The target is thioredoxin-dependent peroxiredoxin.

Target sequence: MNTPTLGQAVPDFQAESTSGGTFRLSQRHGRPLVLYFYPKDSTPGCTQEGQDFRDLYPEFQKLGADIVGVSRDSLKSHERFRCKYGFPFELLSDGDEALCRLFDVIRLKNMYGKQVRGIERSTFLIDAEGRLAAEWRKVSVKGHAEEVLRAVAGLAAKTSA

Starting minibinder: MKAIIKREIEVMREIEKVFGKDERKVERLMKEVEDLMVEAEENLDDMDEYYDIIDKEFEKLLKKNPSLKEYYQRVIDRYEKRIEKLEQ

Predicted starting complex, target first:
């Protein structure tokens, strides 16, 4: 399966969600979707990123967009993380790395002579028609949620015109 | 959070200094490396930077003393088991 490219349809996918069911991308068309990948629940950077998106969530909702977070942590870990910090959006459990492979967000690094695998912090904006409208790779958390909001606003301005 | 990286490098350097001289101290310091690796995973924002910095230091020390590889291999094995539990 090819990694999504800008302007092209994102292949359909599904994953277990904190909403209590299965998230399926094709069932979410009709609204822009911010899909962000983060390394691990309950770490400082991932907590700050989630809080930044949470704090801006009303602005995303005004633009008709939704937010979904993804990591390899278990659904149980996601539920604790989401509940503790009051995230109003879903978190997807990608334990088999299917979503990570689709979006090519796994980074291999050497540590003490052995390869380790981890999620490279990345964000993807999927438009209402299911096409990839923007991507951010190697994300630094500071200012990121605001940058994504501006991209969503730019997308909404085009569709309402 | 750079303090974690700085401390890990300090411990790595001390291990190299005492390697072959004080086996109990080497084992204690290797455990501290393991604990710092877990602490880094739990606390650092930029794990890619962490891996890059530690890998550079490890390669320098390995050139000075290749026998260190076996000891760090055991640390990595224990670290992976601990991280696997956190990801469940």
């Amino acid at each position: 399966m090819n990694t999504p490219t800008l302007g092209q349809a994102v292949p359909d996918f599904q994953a277990e969600s904190t909403s209590g069911g299965t998230f399926r991308l094709s069932q979410r068309h009709g609204r822009p979707l911010v899909l962000y990948f983060y390394p691990k629940d309950s770490t400082p950077g991932c907590t700050q990123e989630g809080q930044d998106f949470r704090d801006l969530y009303p602005e995303f909702q005004k633009l008709g967009a939704d937010i979904v977070g993804v990591s390899r942590d278990s659904l149980k870990s996601h539920e604790r993380f989401r509940c503790k910090y009051g995230f109003p959006f879903e978190l997807l459990s990608d334990g088999d790395e299917a979503l990570c492979r689709l979006f090519d967000v796994i980074r291999l690094k050497n540590m003490y002579g052995k390869q380790v695998r981890g999620i490279e912090r990345s964000t993807f904006l999927i438009d209402a028609e299911g096409r990839l409208a923007a991507e951010w790779r190697k994300v630094s958390v500071k200012g990121h949620a605001e940058e994504v909001l501006r991209a969503v606003a730019g997308l909404a301005a085009k569709t309402s015109a | 959070m750079k303090a974690i990286i700085k401390r890990e490098i300090e411990v790595m350097r001390e291990i190299e200094k005492v390697f072959g001289k004080d086996e109990r101290k080497v084992e204690r310091l290797m455990k501290e490396v393991e604990d710092l690796m877990v602490e880094a995973e739990e606390n650092l924002d930029d794990m890619d930077e962490y891996y890059d910095i530690i890998d550079k230091e490890f390669e320098k020390l390995l050139k000075k003393n290749p026998s260190l590889k076996e000891y760090y291999q055991r640390v990595i094995d224990r670290y992976e088991k601990r991280i696997e539990k956190l990801e469940q």

All structures and outcomes here are computed predictions, and none has been tested in an experiment.

The first candidate, F58E in the binder's third helix, is a large predicted loss. Phe58 rests against the target's Tyr112, and with glutamate in its place no reliable binding arrangement emerges. Trading an aromatic ring for a carboxylate probably removes nonpolar cover from the tyrosine and puts a charge where it is poorly solvated. The starting sequence remains the working design.

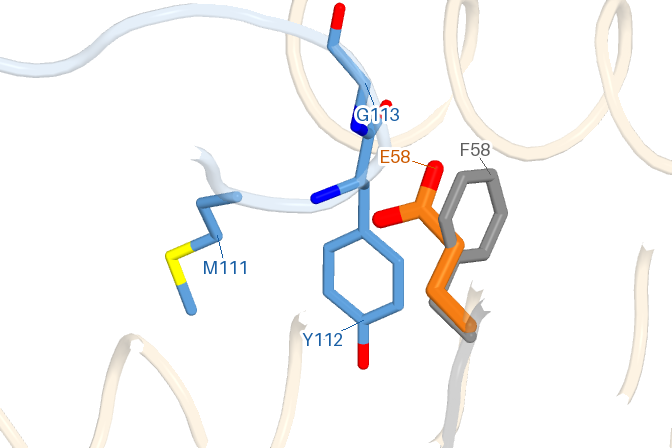
F58E overlaid on the earlier pose, with the old side chain gray, the new one orange and the target's Met111, Tyr112 and Gly113 blue. Throughout, dashed lines are the polar contacts of just the one model drawn; the text follows the consensus of the predictions, so the two can differ.

E87D, in the fourth helix, is expected to hurt. Glu87 only grazes the target's Lys40 and Asp73, and the aspartate version cannot be placed on the target with confidence. A shorter acid may reach the lysine less easily, though such marginal contacts do not fully explain the result. Glu87 stays.

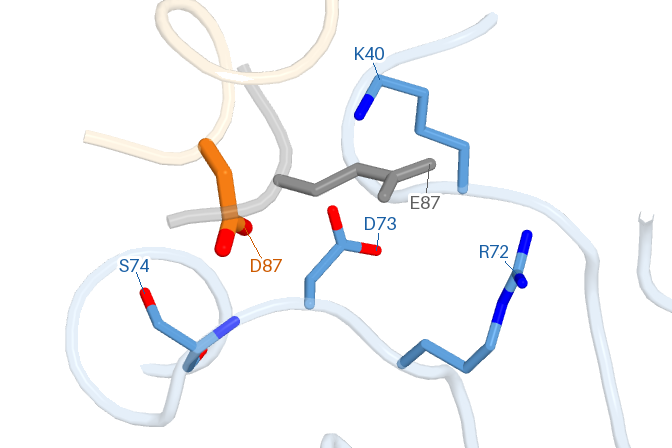
E87D overlaid on the earlier pose, near the target's Lys40, Arg72, Asp73 and Ser74.

I76F, also in the fourth helix, is a large predicted gain. Ile76 lies against the target's Tyr112 and Lys114, whereas Phe76 meets Met111, Lys114 and Val116. Elsewhere, the binder's Ile54 picks up the target's Met111, and the target's Lys114 gains contact with the binder's Gln73 while losing its salt bridge to Glu80. The broader ring seems to cover the nonpolar side chains of these target strands well enough to outweigh the lost charge pair. This candidate becomes the working design.

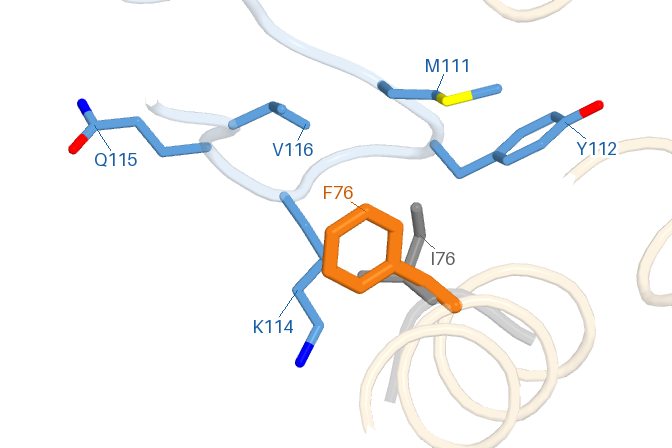
I76F beside the target's Met111, Tyr112, Lys114, Gln115 and Val116.

D45L, in the loop between the second and third helices, is predicted to be advantageous. The binder's Asp45 hydrogen bonds to the backbone of the target's Gly45, while leucine settles against both Pro44 and Gly45. A proline ring next to a glycine offers a surface that plausibly suits a nonpolar side chain. The gain comes even though the binder's Asp48 loses its packing and salt bridge with the target's Arg107. Leu45 is carried forward with Phe76.

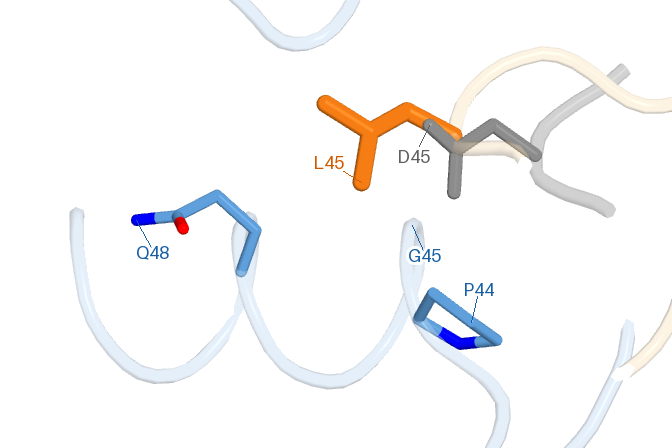
D45L beside the target's Pro44, Gly45 and Gln48.

In the first helix, M12V is predicted to be severely damaging. Met12 reaches the target's Tyr112, but the short, branched valine makes no lasting contact, and the binder shifts. Its Glu8 and Val33 let go of Tyr112, and its Met37 leaves the target's Met111. New interactions from the binder's Tyr50 to Tyr112 and from its Asp48 to the target's Lys109 do not compensate. Methionine's length appears to help hold the tyrosine in place, and the change is dropped.

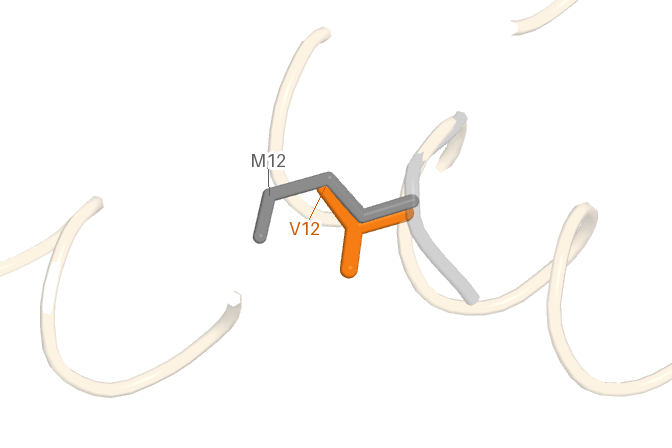
M12V, with the old binder overlaid on the new pose and no target residue near enough to be drawn.

Shortening an acid in the second helix, E41D, is expected to help. The binder's Glu41 brushes the target's Lys40, Thr43 and Pro44, and Asp41 keeps only a glancing contact with Pro44. These contacts offer no clear reason for the gain. Asp41 joins Leu45 and Phe76 in the working design.

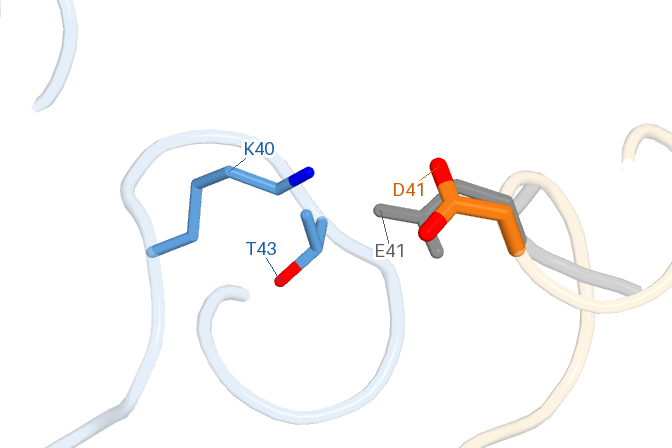
E41D near the target's Lys40 and Thr43.

Lengthening an acid in the third helix, D48E, gives a predicted loss. In the working design, the binder's Asp48 again forms a salt bridge with the target's Arg107, lying against that residue and Lys109 and close to the like charge of Glu120. Glutamate instead contacts Lys109 and Glu120 and hydrogen bonds to the backbone of Arg121. The extra carbon seems to carry the charge away from its arginine partner, so Asp48 is retained.

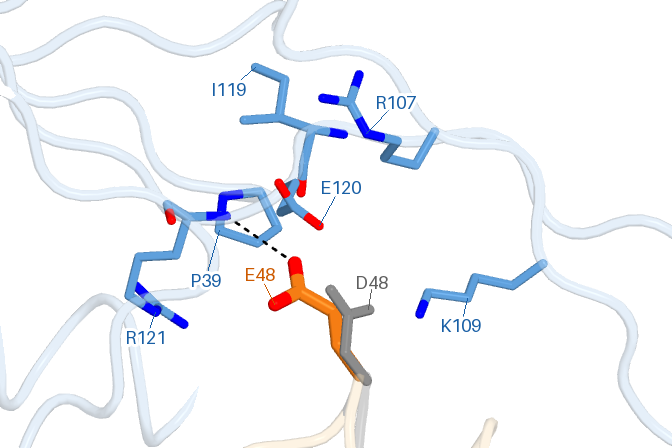
D48E among the target's Pro39, Arg107, Lys109, Ile119, Glu120 and Arg121.

K69I, in the fourth helix, is predicted to be tolerated, leaving the design about level. Lys69 only skims the target's Gly113, and isoleucine has no persistent contact with the target. The position probably lies too far toward the rim for this swap to matter. The working design keeps Lys69.

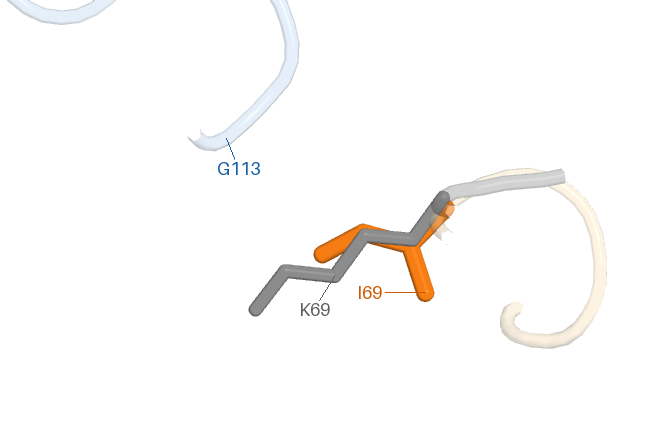
K69I near the target's Gly113.

A large predicted loss follows from M12W in the first helix. Where Met12 fits against the target's Tyr112, tryptophan leaves the binder without a dependable placement. The rigid double ring may be too bulky for the space. Taken with the valine result, this suggests that the position needs both reach and a slim, flexible shape. Met12 stays.

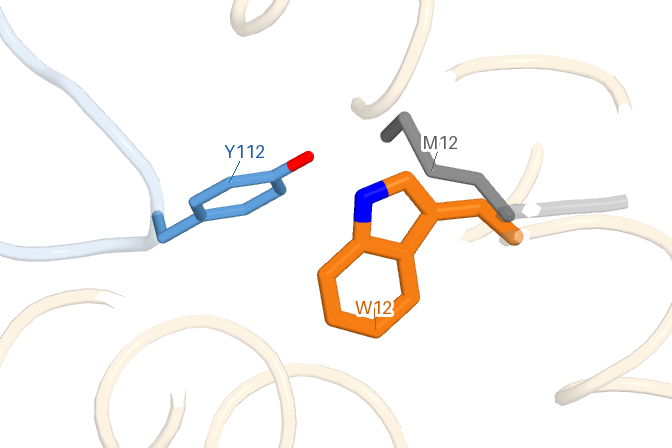
M12W overlaid on the earlier pose, beside the target's Tyr112.

The candidate D48F, in the third helix, is expected to hurt. Phenylalanine keeps contact with the target's Arg107 and Lys109 and spreads onto Gly118, Ile119 and Glu120, but it cannot make aspartate's salt bridge to Arg107. Both replacements for Asp48 give up that bridge, which suggests that a well-placed charge is worth more here than wider coverage. The change is not kept.

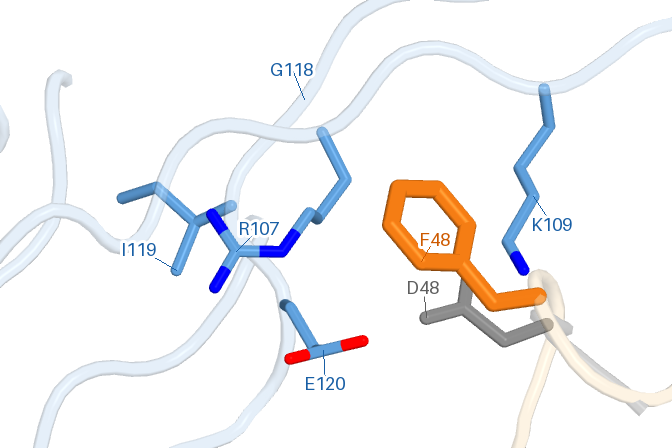
D48F among the target's Arg107, Lys109, Gly118, Ile119 and Glu120.

I54W, further along the third helix, is predicted to be highly damaging. Ile54 touches the target's Met111 and Tyr112, while tryptophan keeps only Tyr112 and the binder moves. Its Glu8, Met12 and Val33 all lose the tyrosine. As with M12V, the binder's Tyr50 takes up Tyr112 and its Asp48 pairs with the target's Lys109. The large ring probably crowds the tyrosine out of its seat between the helices, and Ile54 remains.

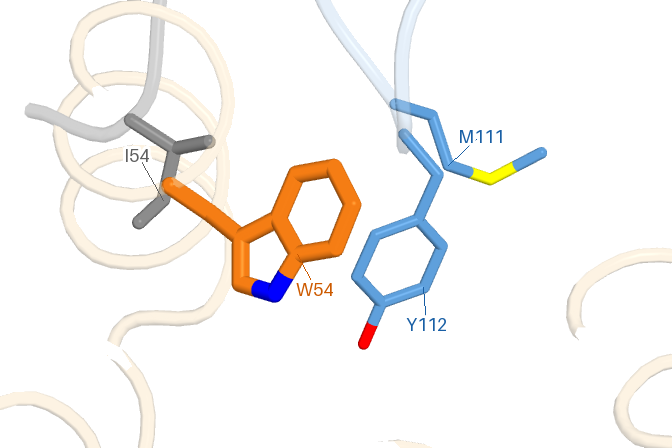
I54W beside the target's Met111 and Tyr112.

In the fourth helix, Y72E is expected to hurt badly. The binder's Tyr72 lies against the target's Tyr112, and the glutamate candidate yields no trustworthy complex. This echoes F58E, and the likely reason is the same: a charged group is a poor substitute for an aromatic wall beside the target's ring. The working design is unchanged.

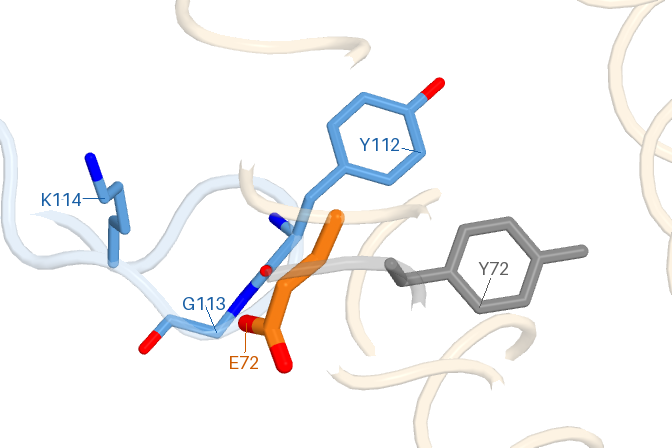
Y72E overlaid on the earlier pose, near the target's Tyr112, Gly113 and Lys114.

D52T, in the third helix, is a predicted loss. Asp52 sits against the target's Lys109 and forms a salt bridge with it, whereas the neutral threonine holds no consistent contact. The missing charge pair is the simplest explanation, and Asp52 is kept.

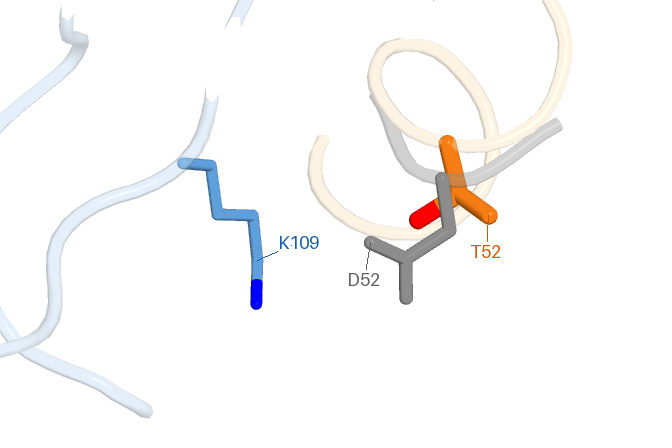
D52T near the target's Lys109.

L45D, which restores the starting residue in the binder's loop, is predicted to be strongly damaging. Leu45 covers the target's Pro44 and Gly45. Aspartate touches Gly45 and regains the hydrogen bond to its backbone, but gives up the proline. The swap favors leucine in both directions, supporting the idea that nonpolar cover counts for more here than the hydrogen bond. Leu45 stays.

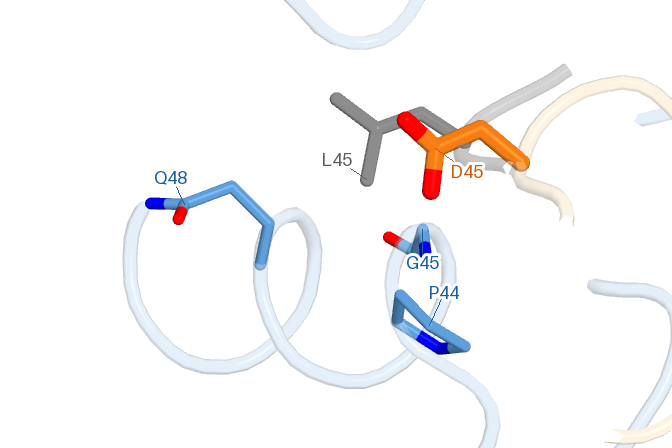
L45D beside the target's Pro44, Gly45 and Gln48.

D55L, in the third helix, brings a large predicted loss. Asp55 rests on the target's Asn110, while leucine engages Met111 and Tyr112. The binder's Gln73 gains packing and a backbone hydrogen bond with Tyr112, and its Asp48 pairs with the target's Lys109, but its Glu8, Met12 and Val33 all lose the tyrosine. Leucine may offer a competing nonpolar surface that draws the target's loop away from those partners. The change is set aside.

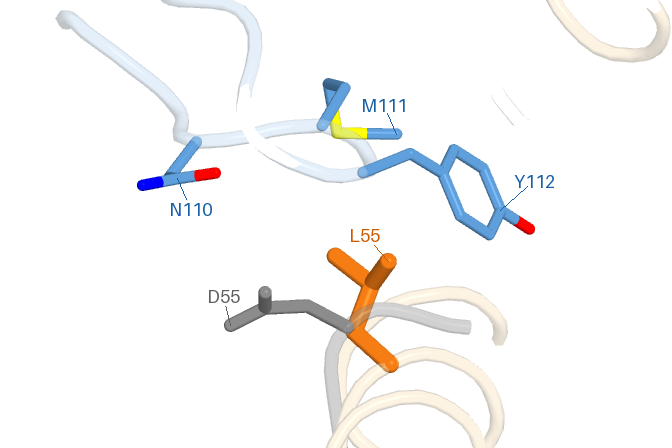
D55L beside the target's Asn110, Met111 and Tyr112.

The best design in the series combines E41D, D45L and I76F. It is a large predicted gain over the start, and its interface is modelled with confidence.

Final sequence: MKAIIKREIEVMREIEKVFGKDERKVERLMKEVEDLMVEADENLLDMDEYYDIIDKEFEKLLKKNPSLKEYYQRVFDRYEKRIEKLEQ

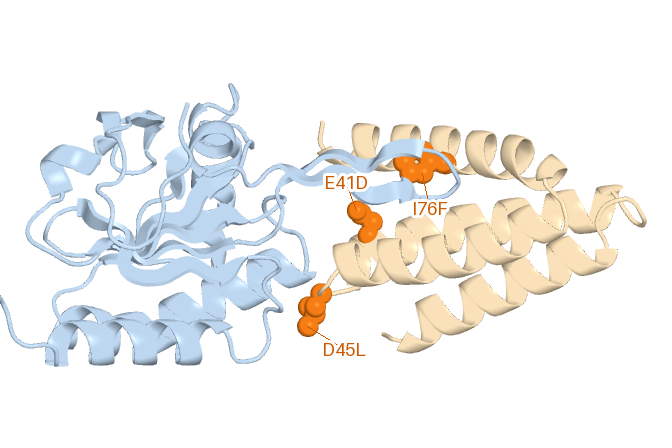
The whole final complex, with the target pale blue, the binder pale orange and the side chains changed by E41D, D45L and I76F as orange spheres.

The predictions favor a binder that closely encloses the target's Tyr112. The binder's Met12, Val33, Met37, Ile54, Phe58 and Tyr72 surround it, and Glu8 supplies a hydrogen bond. Among the side chains compared, the preference is for flexible methionine at 12, compact isoleucine at 54 and aromatic rings at 58 and 72. Beyond this pocket, the predictions favor an aromatic ring at binder position 76, over the target's Met111, Lys114 and Val116, and a nonpolar side chain such as leucine at 45, against the target's Pro44 and Gly45.

Aspartates are favored at binder positions 48 and 52, where they pair with the target's Arg107 and Lys109. Aspartate at 41 and glutamate at 87 are also preferred, for less certain reasons, although Glu87 forms a salt bridge with the target's Lys40 in the final model. Binder position 69 accepts lysine or isoleucine. The changes to avoid, on these predictions, are acids in place of the pocket's aromatic rings, a lining that is too short or too bulky, loss of the salt bridges at 48 and 52, and leucine at 55, where added nonpolar contact comes at the expense of the fit around the target's Tyr112.